# Editing a minibinder against a NodB homology domain

The target is a NodB homology domain-containing protein from Fungi incertae sedis.

Target sequence: MAGTGTCTTCRPESCETCWETCGICPQPSDVKACPTPNNIGLTFDDGPGEHTPELLDILAAHNIKATFCVIGVLLQQPSHALTLKRIHDEGHTLCSHTWSHQHLMSLTNEEIVSELKTTEDLIVKITGVRPRYVRPPFGEVDDRVRAVMEAMDYKVLMWNL

Starting binder: MLEEFEDLIEAILKYQKKAAEKGASVSIHIEFKKEEGDYVSIKLTPDPEEFKRRLKKAAKTEEQKEIADIIIKVLKKVFYS

The two are predicted to dock like this:
Amino acid sequence: MAGTGTCTTCRPESCETCWETCGICPQPSDVKACPTPNNIGLTFDDGPGEHTPELLDILAAHNIKATFCVIGVLLQQPSHALTLKRIHDEGHTLCSHTWSHQHLMSLTNEEIVSELKTTEDLIVKITGVRPRYVRPPFGEVDDRVRAVMEAMDYKVLMWNL
Amino acid sequence: MLEEFEDLIEAILKYQKKAAEKGASVSIHIEFKKEEGDYVSIKLTPDPEEFKRRLKKAAKTEEQKEIADIIIKVLKKVFYS
């Protein structure tokens, strides 16, 4: 049922399941860059949290825009929802980090859709804007999970070092 | 210009250190742009030597190498002193 989320190595002859955290089967459709004018990007995952407003103060003081990949269940707390609104209003890019930060490769397709759709709907309710990007929890994605995300019109943000 | 970036990174890393001590930090990634809209994304890790190694491996242009050196300098200042 729920799997272990272990890293899987693709072999050249049978590359049917890949883990991006292992860097073995990158796809051309994966988005690995945030466009920035200064060749440097900043991304913050796993929020909003109690200390995210302090981070926003730092970014504002330096006139920096960044990407925030947010966990949907945290947005049920009103203070975190207000923080998300602030992230959007201050010009940062929103990215979904799923509803409950589970190992997506261990979920059924229907559970993955629920993780993404529930988060998406709440972000839209709070900010009025649908996020275009998703970052998989733990950096874990295979071809099946990627296909579900792309079918829902998401661009996958990965990390690779 | 690099002084402003150094101040930003120092503020962010001090923020991360304080938040981690309270068990409430966020994950931080640095992205270096590459050609054709691609990038290399480097996760700040609890192992500063591994983070330094990855950052130096990712930096290709002279500007990126200068930025990597600044980040490494600030990391040492915030986490090792």
């Amino acid at each position: 049922m729920a799997g272990t989320g272990t890293c899987t190595t693709c072999r050249p002859e049978s590359c049917e399941t890949c883990w991006e955290t292992c860097g073995i089967c990158p796809q051309p459709s994966d988005v690995k860059a945030c466009p920035t004018p200064n060749n440097i990007g900043l991304t913050f995952d796993d929020g909003p949290g109690e200390h995210t407003p302090e981070l926003l103060d730092i970014l504002a003081a330096h006139n920096i825009k960044a990407t925030f990949c947010v966990i949907g269940v945290l947005l049920q707390q009103p203070s975190h929802a207000l923080t998300l609104k602030r992230i959007h209003d201050e010009g940062h890019t929103l990215c979904s980090h799923t509803w409950s930060h589970q190992h997506l490769m261990s979920l059924t397709n229907e559970e993955i859709v629920s993780e993404l759709k529930t988060t998406e709907d709440l972000i839209v309710k709070i900010t009025g804007v649908r996020p275009r990007y998703v970052r998989p929890p733990f950096g874990e994605v295979d071809d099946r999970v990627r296909a579900v995300m792309e079918a829902m019109d998401y661009k996958v943000l990965m990390w690779n070092l | 210009m690099l002084e402003e970036f150094e101040d930003l990174i120092e503020a962010i890393l001090k923020y991360q250190k304080k938040a981690a001590e309270k068990g409430a930090s966020v994950s931080i990634h640095i992205e270096f742009k590459k050609e054709e809209g691609d990038y290399v994304s480097i996760k700040l890790t609890p192992d500063p030597e591994e983070f330094k190694r990855r950052l130096k491996k990712a930096a290709k242009t002279e500007e990126q190498k200068e930025i990597a050196d600044i980040i490494i300098k600030v990391l040492k200042k915030v986490f090792y002193s």

All structures and binding outcomes here are computed predictions, not measurements.

## The first helix and the strands

Q: Round 1 makes I12R and Y39H in the starting binder, our first reference. Ile12 rests against target Phe44, and Tyr39 against target Lys32 and Ala33. What follows?

A: The design is predicted to bind far worse. It cannot be placed reliably, so its contacts are unknown. Pressing a charged arginine against a hydrophobic ring is a plausible cause.

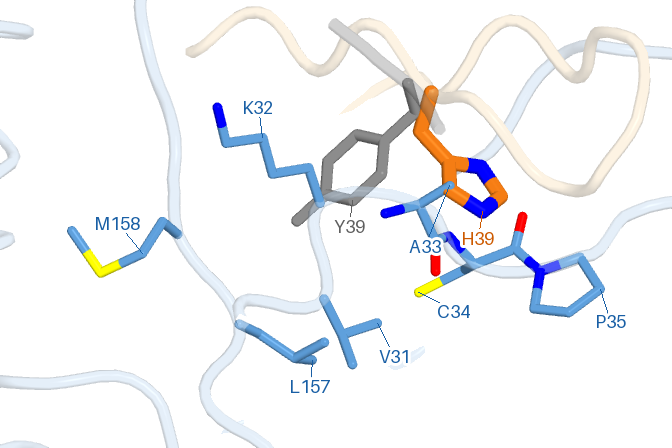
Y39H, overlaid on the reference pose near target Lys32 and Ala33, with the old side chain gray, the new one orange and target residues blue. In every panel, a dashed line is a polar contact in that particular model; the description keeps to bonds found in a majority of the models.

Q: Round 2 tries Y15F and H29E. Tyr15 lies along a target helix, hydrogen-bonding to its His51 backbone. His29 hydrogen-bonds to target Asp45 and touches Arg135 and Trp159. How does the pair fare?

A: It is predicted to weaken binding. Phe15 keeps the packing but loses the hydrogen bond. Glu29 forms a salt bridge with target Arg135, though repulsion from nearby Asp45 may offset it.

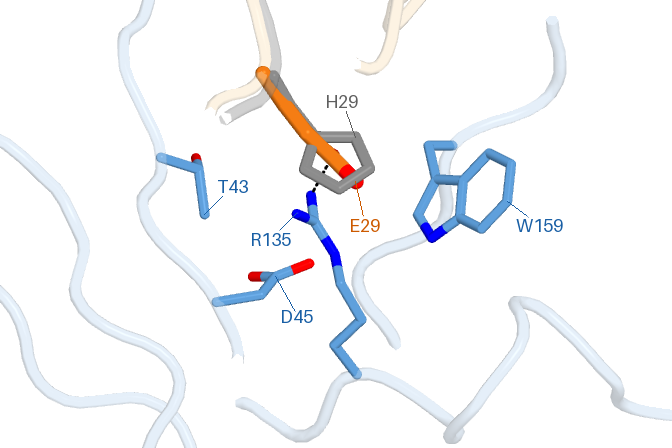
H29E beside target Asp45, Arg135 and Trp159.

Q: Round 3 combines G37V, in a binder loop without lasting target contact, and I42Q, where isoleucine meets target Leu161. What happens?

A: The predicted loss is large. The binder shifts, neither new residue holds a target contact, and binder Ser41 loses its backbone bond to target Leu161. Lost hydrophobic packing or a loop strained by replacing glycine could be responsible.

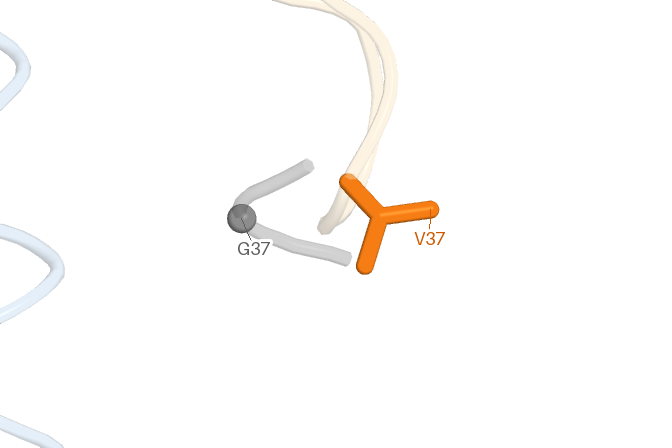
G37V, with the old binder overlaid on the new pose and no target residue close enough to draw.

Q: Round 4 introduces L8F and H29F. Leu8 touches target His62 and Ile64, while His29 hydrogen-bonds to target Asp45. What do two phenylalanines do?

A: They are predicted to strengthen binding, and both enter the reference. Phe8 keeps the old contacts and adds target Leu42, Ile58 and Leu59. Phe29 retains the backbone bond to target Thr43 and lies against Thr43, Asp45, Arg135 and Trp159. Fuller packing probably helps, though neither edit can be credited alone.

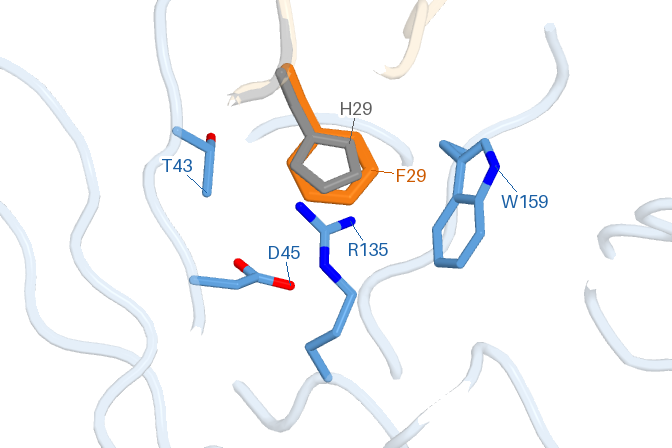
H29F among target Thr43, Asp45, Arg135 and Trp159.

## Around the first strand

Q: Round 5 makes E31D and K33P. Glu31 hydrogen-bonds to target Thr43 and the Leu42 backbone, and Lys33 pairs its backbone with target Asn39. What is the effect?

A: The modelled interface deteriorates. Asp31 loses both of those bonds, probably for lack of reach. Pro33, which has no amide hydrogen, still touches target Asn39 but no longer pairs with it.

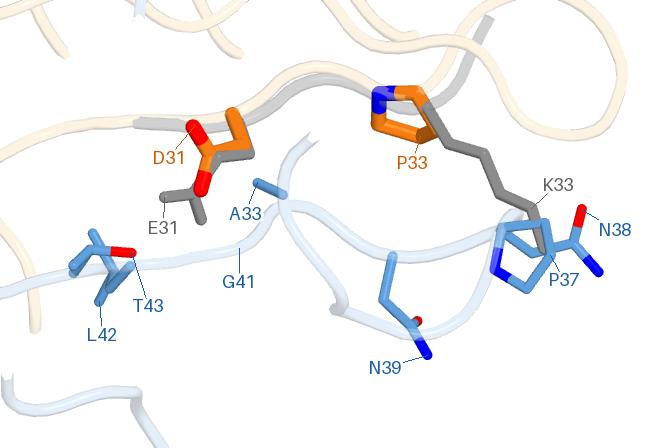
E31D and K33P along target Asn39, Gly41, Leu42 and Thr43.

Q: Round 6 tries S27N and F29W. Ser27 hydrogen-bonds to target Asp46 and the Asp45 backbone, and Phe29 covers the target patch around Arg135. How do larger side chains fare?

A: This variant is predicted to bind worse. Asn27 keeps the serine's bonds, while Trp29 gains one to target Asp45 but loses contact with Arg135. The bigger ring may fit less well.

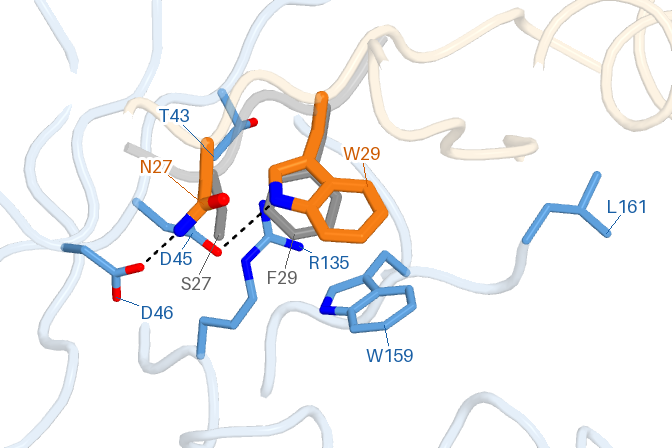
F29W and S27N near target Asp45, Asp46, Arg135 and Trp159.

Q: Round 7 brings K18P and Y39L. Lys18 forms a salt bridge with target Glu54. In this reference, Tyr39 touches target Ala33 and Thr36, bonding to the latter's backbone. What results?

A: A large predicted loss. Those contacts vanish, and Leu39 only grazes target Asn160. Proline may also distort the binder's first helix.

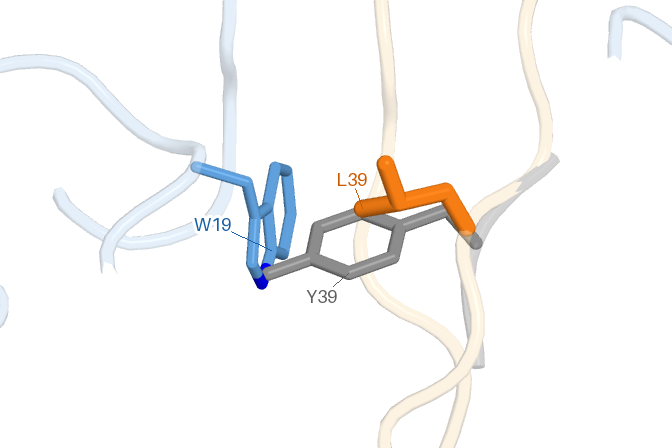
Y39L near target Trp19, with the old binder overlaid on the new pose.

Q: Round 8 pairs F29Q with E63V. Phe29 lies against target Thr43, Asp45, Arg135 and Trp159, and Glu63, in the binder's third helix, hydrogen-bonds to target Asn39. Which way does this go?

A: The edits are predicted to weaken binding. Gln29 hydrogen-bonds to target Asp45 and Arg135 but gives up packing against Thr43 and Trp159. Val63 merely touches target Asn39. The new polar bonds may not repay these losses.

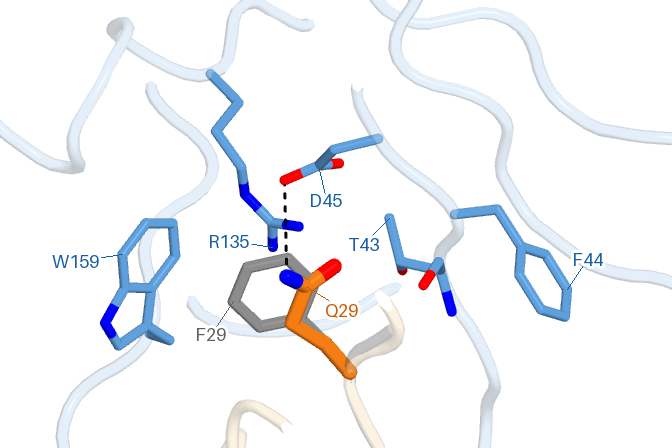
F29Q beside target Thr43, Asp45, Arg135 and Trp159.

Q: Round 9 makes I28L and E31L. Ile28 contacts target Phe44, and Glu31 bonds to target Leu42 and Thr43. What do two leucines do to this strand?

A: The modelled interface deteriorates sharply. Leu28 touches target Leu42 as well as Phe44, while Leu31 keeps the backbone pairing but loses the side-chain bonds. That loss probably matters, though the contacts do not explain the size of the drop.

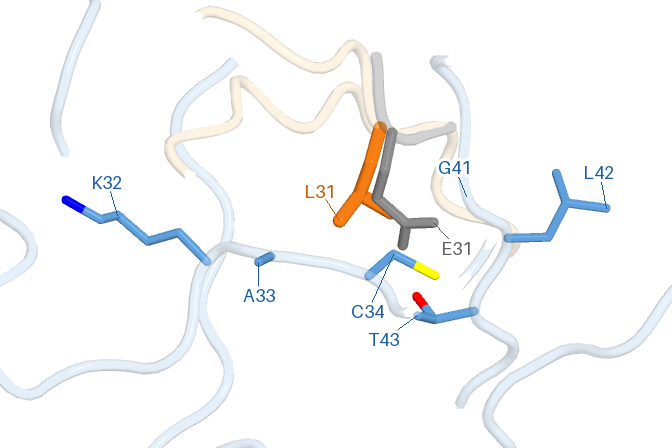
E31L near target Ala33, Gly41, Leu42 and Thr43.

## Both strands and the target's chain end

Q: Round 10 combines E31V and S41G. Glu31 bonds to target Leu42 and Thr43. Ser41 touches target Lys32 and Trp159 and pairs with the Asn160 and Leu161 backbone. How do smaller residues fare?

A: They bring a predicted loss. Backbone pairing survives at both positions, but the glutamate's side-chain bonds and the serine's packing disappear, suggesting that side chains add something beyond strand pairing.

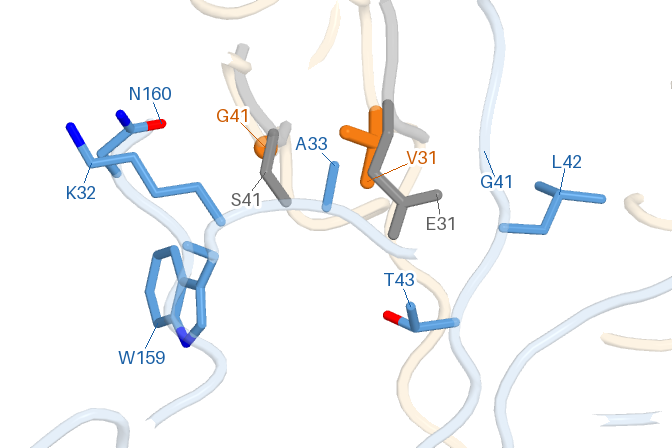
E31V and S41G with target Lys32, Thr43, Trp159 and Asn160.

Q: Round 11 tries F32L and Y39H. Phe32 rests on target Ile40, and Tyr39 on target Ala33 and Thr36. What changes?

A: The design is predicted to bind worse. Leu32 only brushes target Asn39 and Ile40, and His39 keeps just target Ala33, so reduced packing is a likely cause. This milder result with Y39H hints that I12R did much of the damage in round 1.

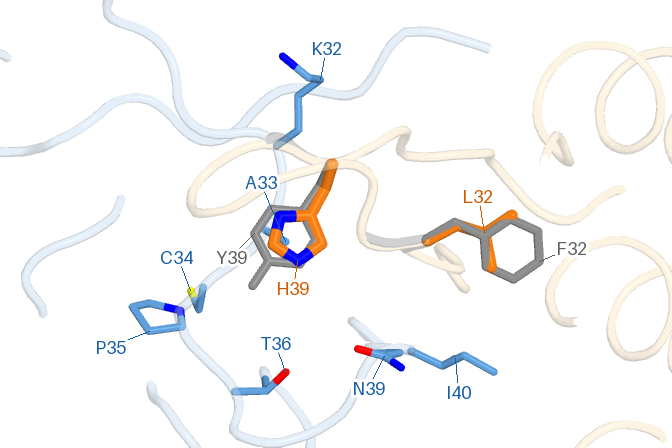
Y39H and F32L near target Ala33, Thr36 and Ile40.

Q: Round 12 makes E31L and V40K. Glu31 has its bonds to target Leu42 and Thr43, and Val40 touches target Leu161. What is the outcome?

A: Predicted binding weakens. Lys40 still reaches target Leu161, and Leu31 adds target Cys34, but the glutamate's missing bonds probably count for more.

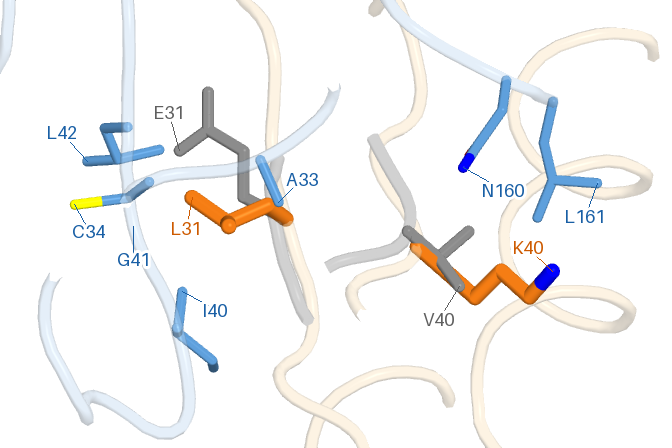
E31L and V40K with target Cys34, Gly41 and Leu161.

## The helices, loop and neighbouring strands

Q: Round 13 introduces Y15W and K43Q. Tyr15 contacts target His51, Glu54, Leu55 and Ile58. Lys43 forms a salt bridge with target Glu20, touches Trp159 and pairs with the Leu161 backbone. Where does this lead?

A: Predicted binding is about unchanged, and the reference stays. Trp15 keeps the tyrosine's contacts and adds target Phe44, while Gln43 loses the salt bridge and backbone bond. A gain and a loss may be cancelling.

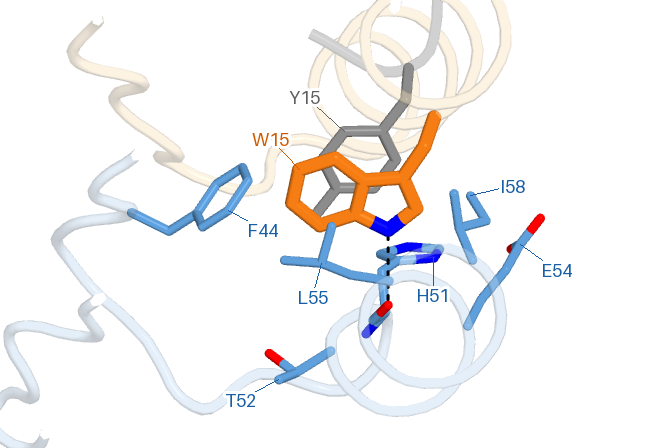
Y15W among target Phe44, His51, Leu55 and Ile58.

Q: Round 14 pairs E31I with R54W. Glu31 bonds to target Leu42 and Thr43. Arg54, in the binder's second helix, touches target Leu161 and bonds to its backbone. How do hydrophobic replacements fare?

A: The modelled interface deteriorates. Ile31 touches target Ala33, Cys34 and Gly41, and Trp54 stays against target Leu161, but both positions lose their side-chain hydrogen bonds. Packing seems a poor substitute.

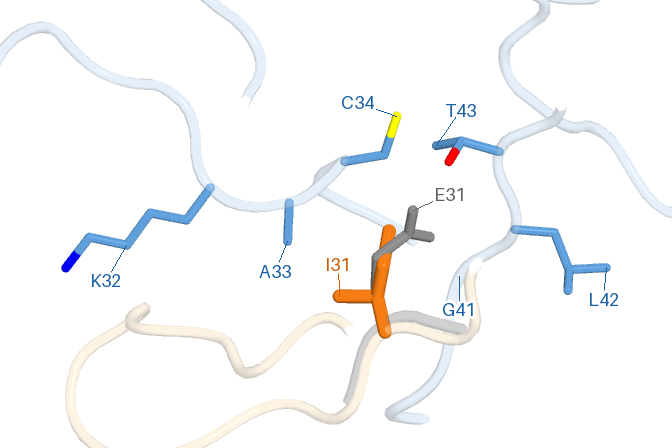
E31I beside target Ala33, Cys34, Leu42 and Thr43.

Q: Round 15 tries S27N and F29N. Ser27 bonds to target Asp45 and Asp46, and Phe29 spans target Thr43, Asp45, Arg135 and Trp159. What do two asparagines bring?

A: A predicted loss. Asn27 preserves the loop's bonds, and Asn29 hydrogen-bonds to target Thr43, Asp45 and Trp159 but no longer touches Arg135. As in rounds 6 and 8, extra hydrogen bonds may be worth less than the phenyl ring's fit.

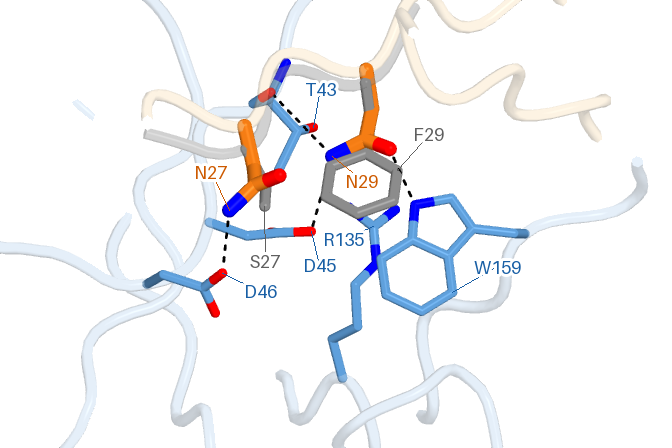
F29N and S27N near target Thr43, Asp45, Asp46 and Trp159, with the old binder overlaid on the new pose.

Q: Round 16 combines Y15W and S27P. Tyr15 lies along the target helix, bonded to its His51 backbone, and Ser27 bonds to target Asp45 and Asp46. What happens?

A: The modelled interface improves, and both edits are kept. Trp15 retains the bond to target His51 and reaches Phe44, which binder Val26 now touches too. Pro27 keeps the backbone bond to target Asp45 and rests against both aspartates, giving up the Asp46 hydrogen bond. Tryptophan may fill the site better while proline steadies the loop, but their contributions are not isolated.

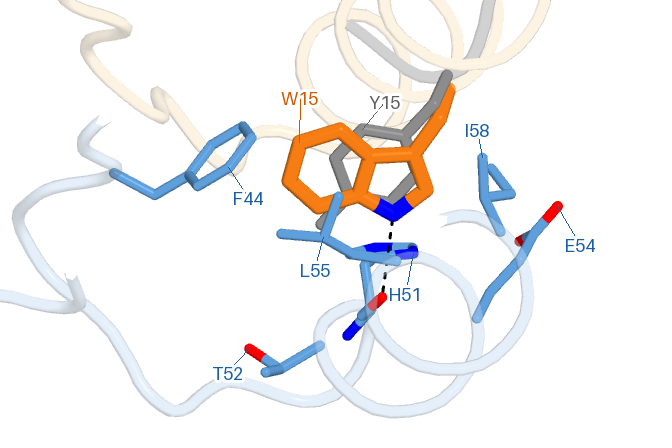
Y15W against target Phe44, His51, Glu54, Leu55 and Ile58.

## The whole interface

The best design comes from round 16. It carries L8F, Y15W, S27P and H29F and is predicted to bind better than the start.

Final binder: MLEEFEDFIEAILKWQKKAAEKGASVPIFIEFKKEEGDYVSIKLTPDPEEFKRRLKKAAKTEEQKEIADIIIKVLKKVFYS

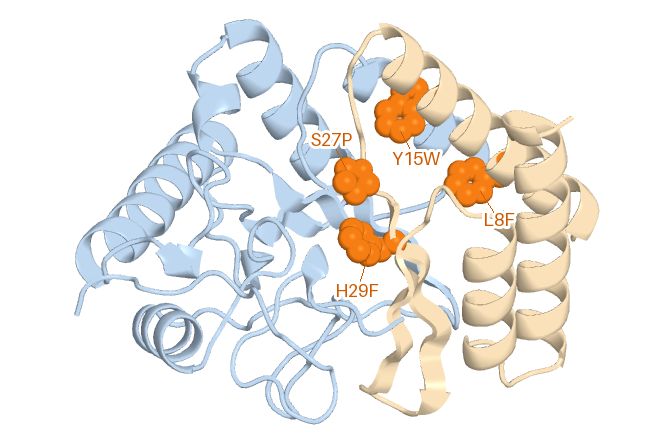
The final complex, with the target pale blue, the binder pale orange and side chains that differ from the start as orange spheres.

Because every edit came with a partner, preferences at single positions are inferences. On the binder's first helix, the predictions favor aromatic residues at 8 and 15 and a hydrophobic one at 12, together covering target Phe44, Leu55, Ile58 and Leu59. Proline suits loop position 27.

Along the binder's strands, they favor intact backbone pairing, phenylalanine at 29 and 32, and glutamate at 31 to reach target Leu42 and Thr43. They also favor keeping binder Tyr39, along with Ser41, Ile42, Lys43 and Arg54 around the target's chain end.

They argue against a charge at binder position 12, proline at 18 or 33, polar residues or tryptophan at 29, and shorter or hydrophobic residues at 31.